# Designing a minibinder against an aldehyde-activating protein

The target is an aldehyde-activating protein from Gammaproteobacteria.

Target sequence: MKGQCLCKAVTIETADNQELHACHCNNCRTWGGSAGFTTMVQGIKTDNADNIASFQLVEWGTRNFCKTCGTHLYFHQLGTDNYYLSAGLFDDVKFELKSQIFIDKKACYYELANDTPKLTEAEFIAMVTGQ

Starting binder sequence: NQQEDEEELTRHEKILEFYIWMADNHGASPALIKAAKRFLKRMKRLLKRMKKNGASQEDINMLKAMIKKAKRLIERLENQ

Predicted starting complex, target first:
């Protein structure tokens, strides 16, 4: 699947993943201006790596965006091929919202009409770790 | 047995990557700190079992490095 930033200076290509998750946490809302809608993929290709800026809040991951238009592209977990891509980059992909995470941290000014599992942070941790 | 310990080591490596991703992408919380501390205890128990079961020095050193990384992660989370 192939996606672009707002100004089209950066194109990102990766393997298909139509499964989408919404994160309601403060960090996702601060960075993106809304709940974070992302899909996780293994590896990406880009036509314009020099036009991607990186911001590192903490030690092991970067937030990456277009230098020209500021479009948020992905979170990259350093030392891995794990990339969390913004759904909005991919105009022609029919994403399915599979779950909402951090529902206990959600702002009160919106609701999603989708009928999905809604997980608190603790529930999400337990689900992923088998605890 | 050794095979079960090696499979658990692989699972714990992926779980550590998950906790690091949680901390980096979503920040600290009481729930994350509590879960990361439980996970640290599990890795310490696995280390003792692997030593008793004759695991390779390479696997023991890998798990020791993971334990050190988890301790540093918890320390960072508690200081946010």

All structures and binding effects described here come from computation rather than measurement.

## E17->T

The E17->T mutant is predicted to bind less strongly than the incumbent, which is the starting design. In the binder's first helix, E17 makes a backbone hydrogen bond to target Q77, whereas the mutant cannot be placed reliably on the target. Threonine branches close to the backbone and suits helices poorly, which may unsettle this segment.

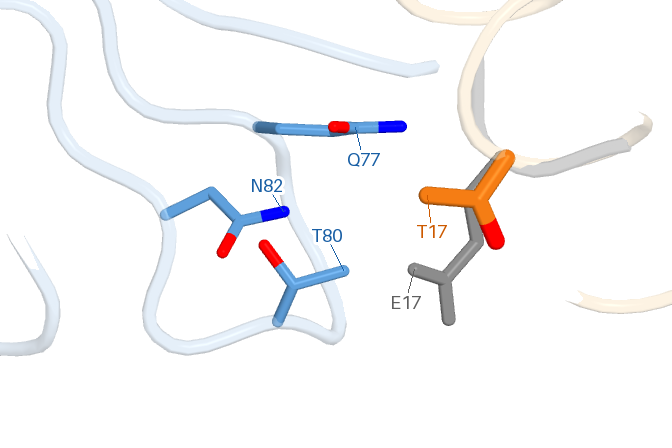
E17->T beside target Q77, T80 and N82, with the old side chain gray, the new one orange and target residues blue. In every panel, a dashed line is a polar contact in that particular model; the text goes by what most predictions agree on, which may be fewer bonds.

## K69->I

The computed verdict on K69->I is reduced binding. Neither lysine nor isoleucine at this position in the binder's third helix keeps a steady hold on the target, so the contacts do not explain the loss.

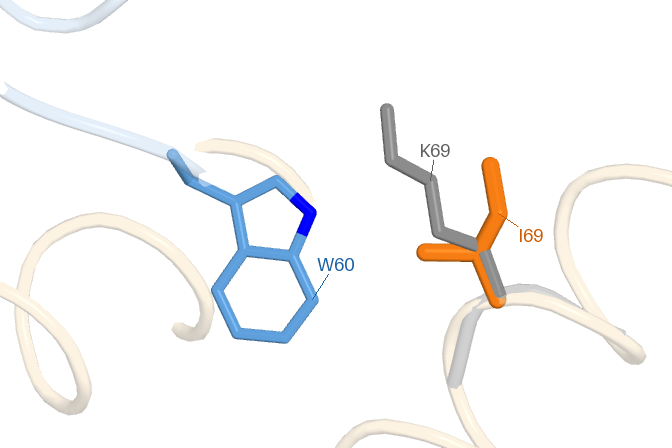
K69->I near target W60.

## E17->Q

E17->Q is predicted to give a worse binder. Glutamine keeps glutamate's length while dropping its charge, yet the arrangement that bonds the binder's backbone to target Q77 gives way to an uncertain pose. Glutamine sits comfortably in helices, so branching cannot be a general explanation for losses here.

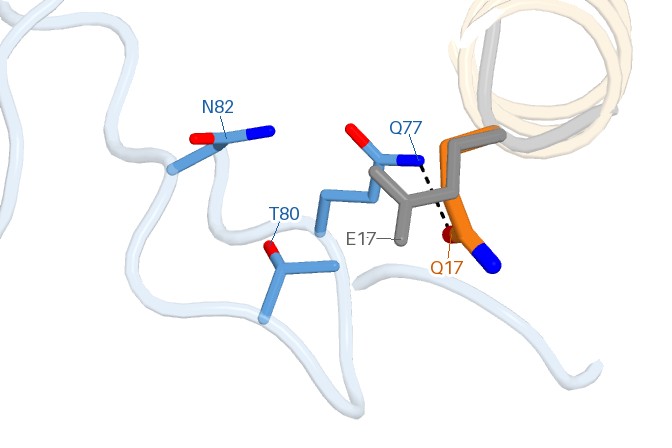
E17->Q with target Q77, T80 and N82.

## F18->V

Predicted affinity after F18->V stands far below that of the incumbent. From the binder's first helix, F18 lies against target F124, I125, V128 and T129, a largely nonpolar helical surface. With valine, no dependable binding pose emerges. It is hydrophobic too, but probably too small to cover the patch that the ring spans.

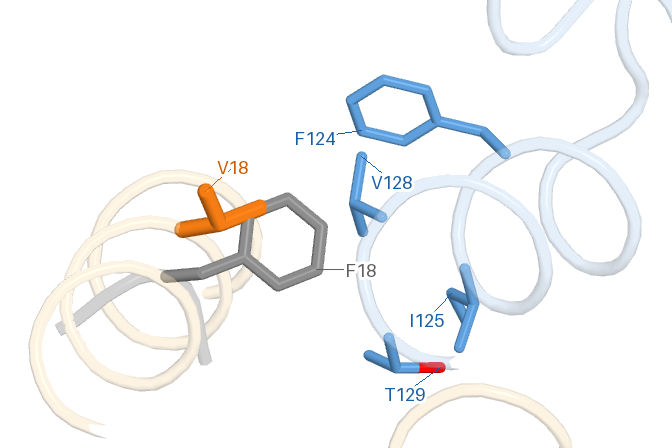
F18->V against target F124, I125, V128 and T129.

## K69->S

The K69->S mutant is expected to bind more weakly than the incumbent. Binder K69 has no lasting target contact to lose, yet with serine the placement of the binder becomes uncertain. Both a nonpolar and a small polar replacement fall short, so lysine may help indirectly, perhaps by supporting its own helix.

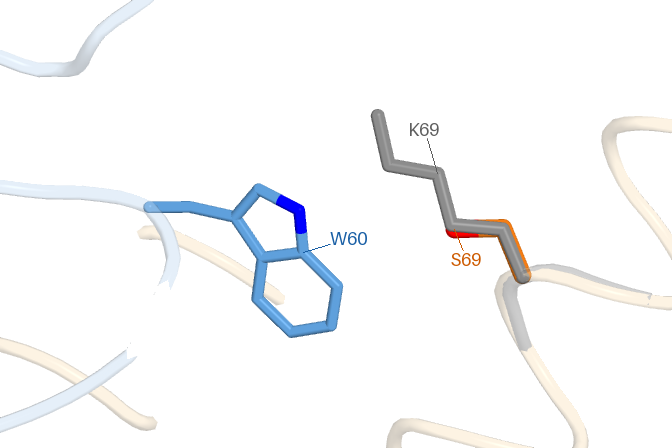
K69->S near target W60, with the mutant laid onto the earlier design's pose.

## A35->R

For A35->R, the modelled verdict is reduced binding. A35, in the binder's second helix, only grazes target I125, and the arginine mutant finds no convincing pose. A long, charged side chain may be hard to accommodate so close to a nonpolar surface.

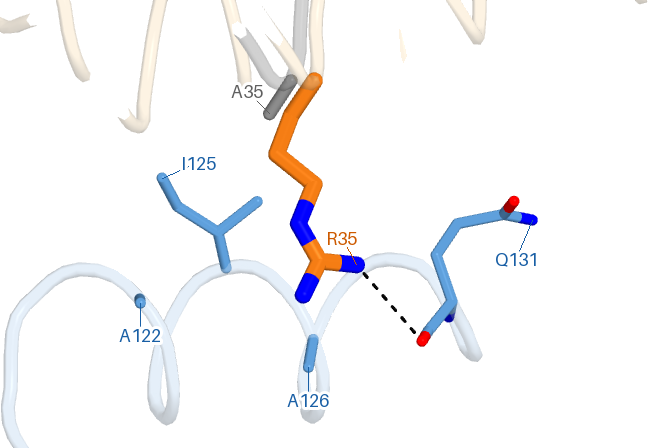
A35->R with target A122, I125, A126 and Q131.

## E17->N

The prediction marks E17->N as probably a worse binder. The shorter, neutral asparagine preserves the binder's backbone hydrogen bond to target Q77. Keeping that bond is evidently not enough, and the contacts leave the decline unexplained.

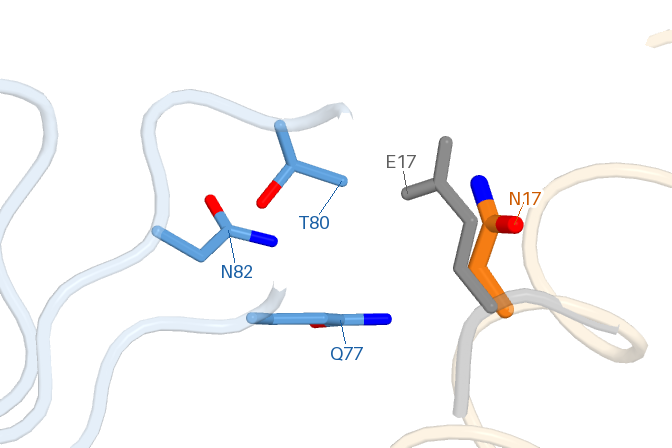
E17->N beside target Q77, T80 and N82.

## Y19->S

Computed affinity after Y19->S falls far below the incumbent's. Binder Y19 rests on target I125 and T129, sharing that helical surface with its neighbor F18. Serine retains a hydroxyl but has no ring, and the mutant has no well-defined pose. The likely lesson is that this patch needs broad coverage by large side chains.

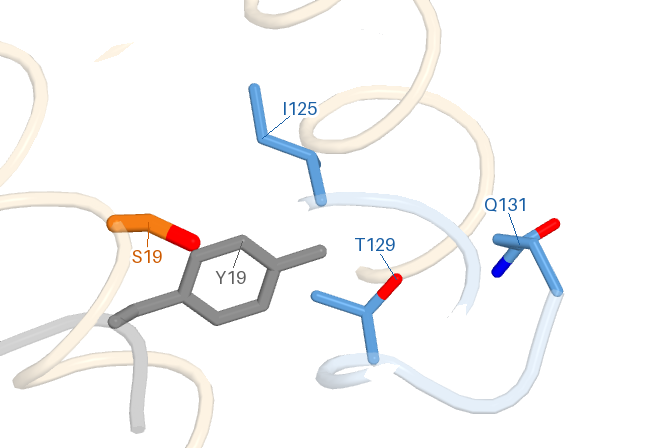
Y19->S with target I125, T129 and Q131.

## D24->Q

The D24->Q mutant binds less strongly than the incumbent in the model. D24, in the binder's first helix, nestles against target V58, W60 and F75 and hydrogen-bonds to the backbone of W60 and G61. Glutamine keeps the W60 bond and the packing on W60 and F75, but loses V58 and the G61 bond. Aspartate's short, charged side chain seems better matched to this stretch of target backbone.

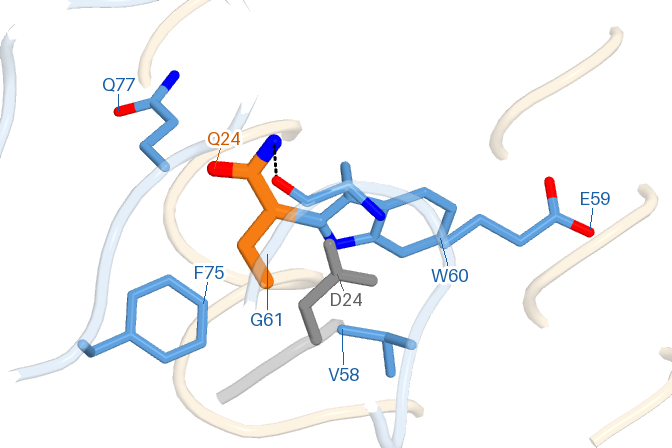
D24->Q among target V58, E59, W60, G61, F75 and Q77.

## R72->D

The predicted verdict on R72->D is greatly reduced binding. R72 reaches from the binder's third helix to form a salt bridge with target E59, while the aspartate mutant has no reliable pose. The swap shortens the side chain and reverses its charge, probably replacing attraction with repulsion.

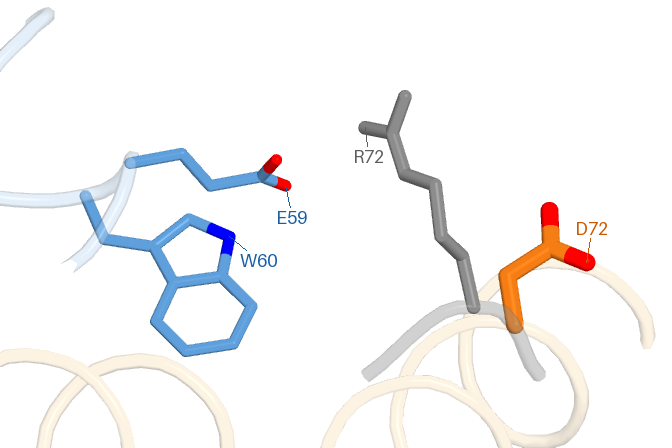
R72->D with target E59 and W60.

## N25->K

N25->K is predicted to give a far better binder, and this mutant becomes the incumbent. In the binder's first helix, N25 packs against target F75 and hydrogen-bonds to R63 through both backbone and side chain. Lysine gives up the side-chain bond, keeps the other contacts and reaches target Y84.

A lysine near an arginine might look unfavorable, but most of its length is hydrocarbon. Laying that stem against the target's aromatic rings plausibly outweighs the lost bond.

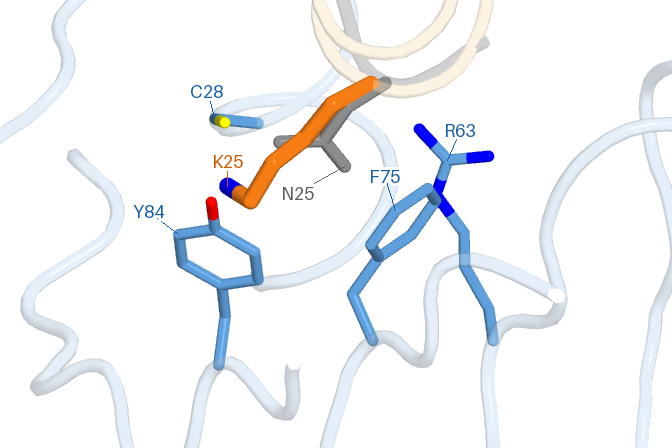
N25->K with target C28, R63, F75 and Y84.

## L73->A

Modelled affinity after L73->A stands below that of the incumbent, which now carries K25. Position 73, in the binder's third helix, touches target W60 with either side chain, but a methyl group probably covers less of the ring than leucine does. Elsewhere, binder R42 loses its packing against target Q131, suggesting a small shift in fit.

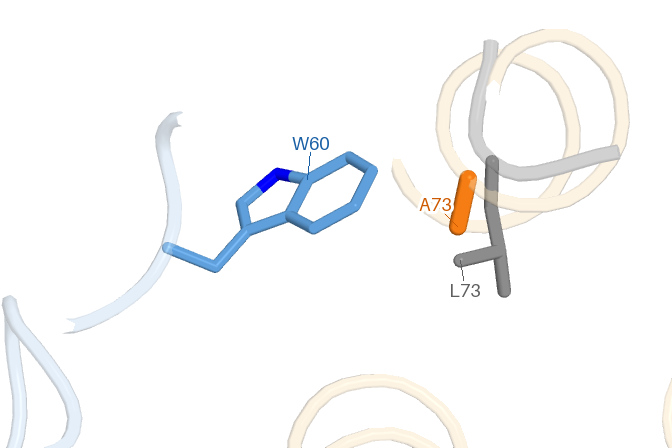
L73->A against target W60.

## R42->E

The R42->E mutant is predicted to bind about as strongly as the incumbent, and the swap is not kept. From the binder's second helix, R42 leans on target Q131, which glutamate merely brushes. Tolerance of a charge reversal suggests that this contact contributes little.

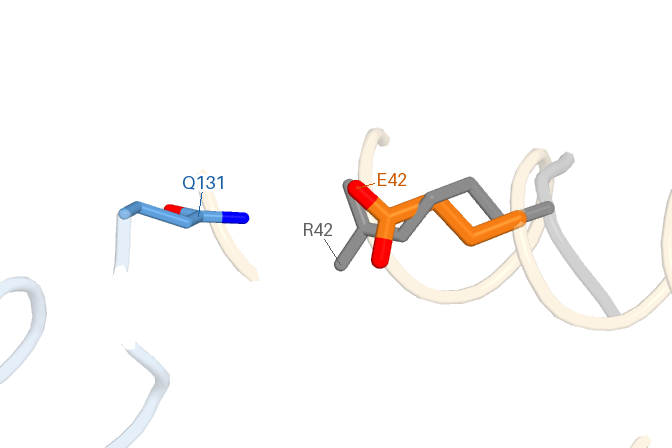
R42->E beside target Q131.

## E17->F

The computed verdict on E17->F is essentially unchanged binding, so the binder retains E17. Phenylalanine preserves the backbone hydrogen bond to target Q77. Its tolerance argues against a strict need for negative charge here, although the earlier swaps at this position were made before K25 was present. No simple side-chain rule emerges.

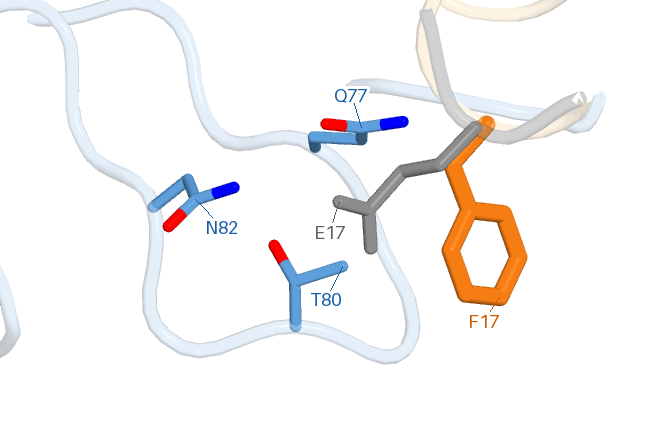
E17->F with target Q77, T80 and N82.

## I20->L

The prediction for I20->L is a better binder, and the swap joins K25 in the incumbent. Both side chains pack against target W60 from the binder's first helix, so no new partner accounts for the gain. Leucine branches farther from the backbone, which may suit the helix better or ease the fit against the ring.

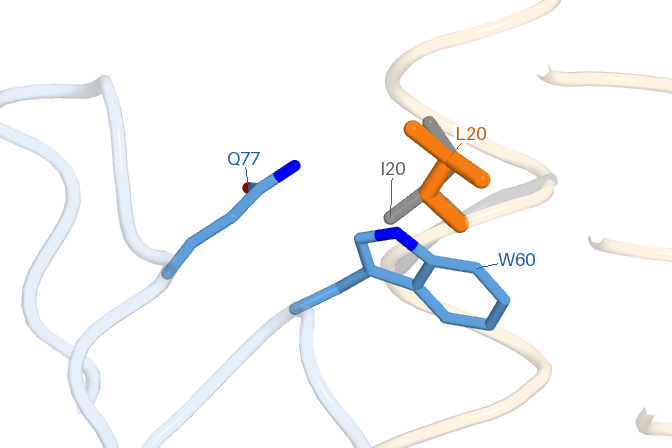
I20->L with target W60 and Q77.

## L32->K

Expected affinity after L32->K lies below that of the incumbent. L32, in the binder's second helix, lightly touches target E121 and I125. Lysine trades these contacts for a salt bridge with E121. Meanwhile, binder D24 gains hydrogen bonds to the backbone of target V58 and E59 but loses a salt bridge with target R63. New polar contacts need not add up to a gain, and leucine may simply fit this space better.

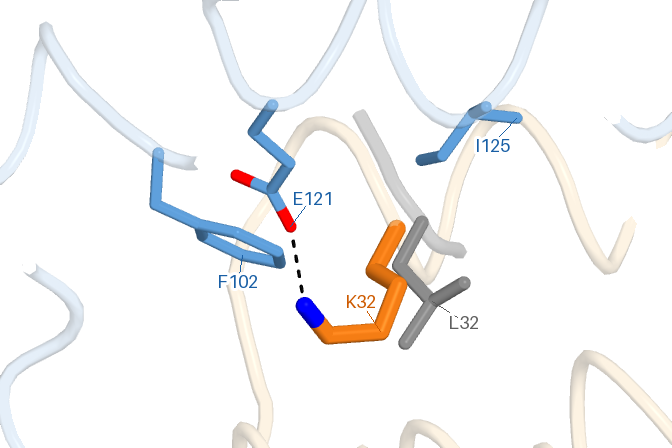
L32->K with target F102, E121 and I125.

## L20->Q

The L20->Q mutant is modelled as binding about as strongly as the incumbent, so L20 stays. Glutamine still lies against target W60, and binder D24 gains a backbone hydrogen bond to target N27. Like leucine, glutamine favors helices and is unbranched at its first side-chain carbon. Shape or helix preference may therefore matter more here than hydrophobicity.

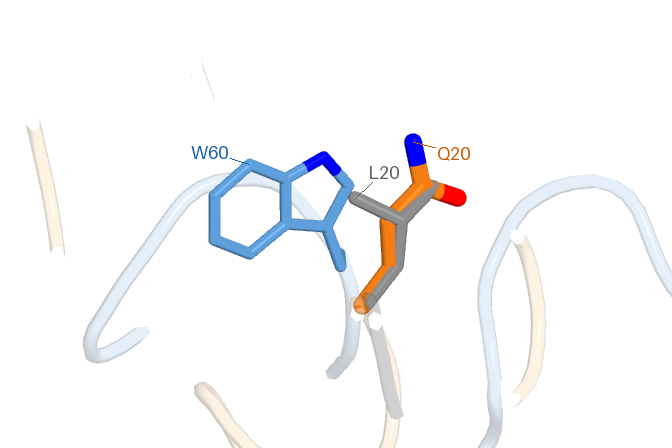
L20->Q against target W60.

## L32->F

The predicted verdict on L32->F is reduced binding. Phenylalanine packs against target I125, which the binder's leucine only skims, but the light contact with target E121 disappears. Since both a charged chain and an aromatic ring fare worse, leucine's size and shape may matter, perhaps for packing within the binder itself.

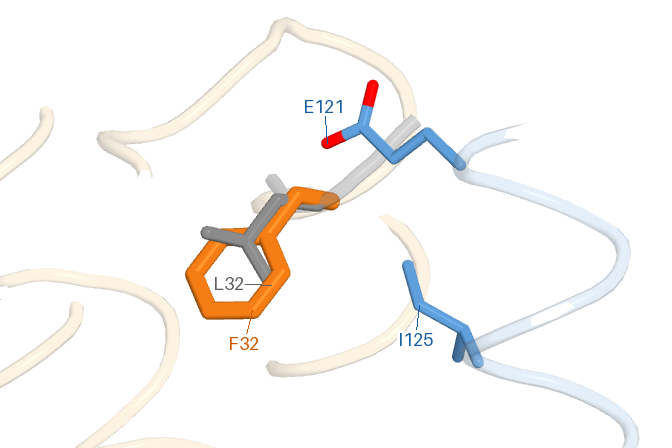
L32->F with target E121 and I125.

## A31->V

A31->V is predicted to make a better binder and is carried forward. A31, in the binder's second helix, makes only glancing contact with target E121 and I125. Valine settles against target E121 and A122, and its extra methyl groups plausibly fill a small gap beside the target helix.

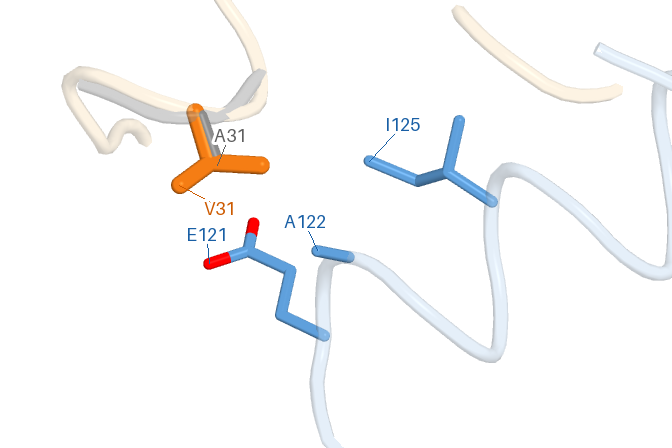
A31->V with target E121, A122 and I125.

## The resulting design

The best design overall combines N25->K, I20->L and A31->V. It is predicted to bind far better than the starting design, and its interface is modelled with confidence.

Final binder sequence: NQQEDEEELTRHEKILEFYLWMADKHGASPVLIKAAKRFLKRMKRLLKRMKKNGASQEDINMLKAMIKKAKRLIERLENQ

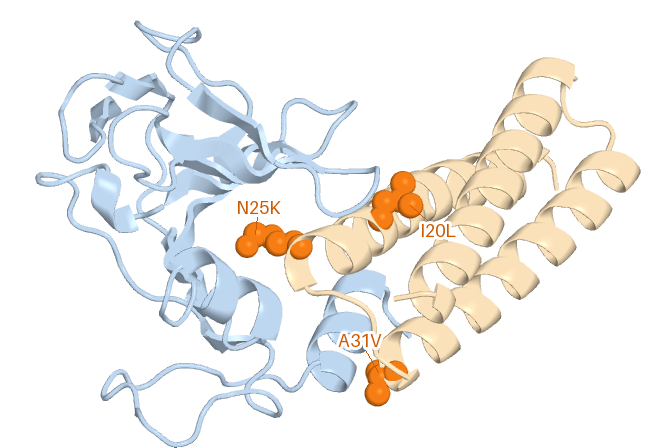
The whole final complex, with the target pale blue, the binder pale orange and the side chains that differ from the start shown as orange spheres.

## What this target wants from a binder

The predictions favor large hydrophobic side chains over the target helix bearing F124, I125, V128 and T129. Binder F18 and Y19 supply them, and shrinking either carries a heavy predicted cost. Along the same target helix, the preferences are a compact valine at binder position 31, leucine over lysine or phenylalanine at 32, and alanine over arginine at 35.

On the target's strands, F75 and Y84 appear to reward a long side chain at binder position 25, where lysine gives the largest predicted gain. Binder W21 shares those rings, M22 meets target F102, F124 and I125, and H26 meets target C23, C25 and F102, although these three binder positions remain untested.

Around the target loop containing E59 and W60, the predictions favor aspartate at binder position 24 to bond with the target backbone, and arginine at 72 to pair with E59. Target W60 is best served by leucine or glutamine at binder position 20, and by leucine rather than alanine at 73.

The predictions argue against removing the binder's rings at 18 and 19, placing a negative charge at 72 opposite target E59, or assuming that an added contact ensures a gain. They also favor leaving binder E17 and K69 in place, for reasons the contacts do not reveal, while binder position 42 tolerates either charge.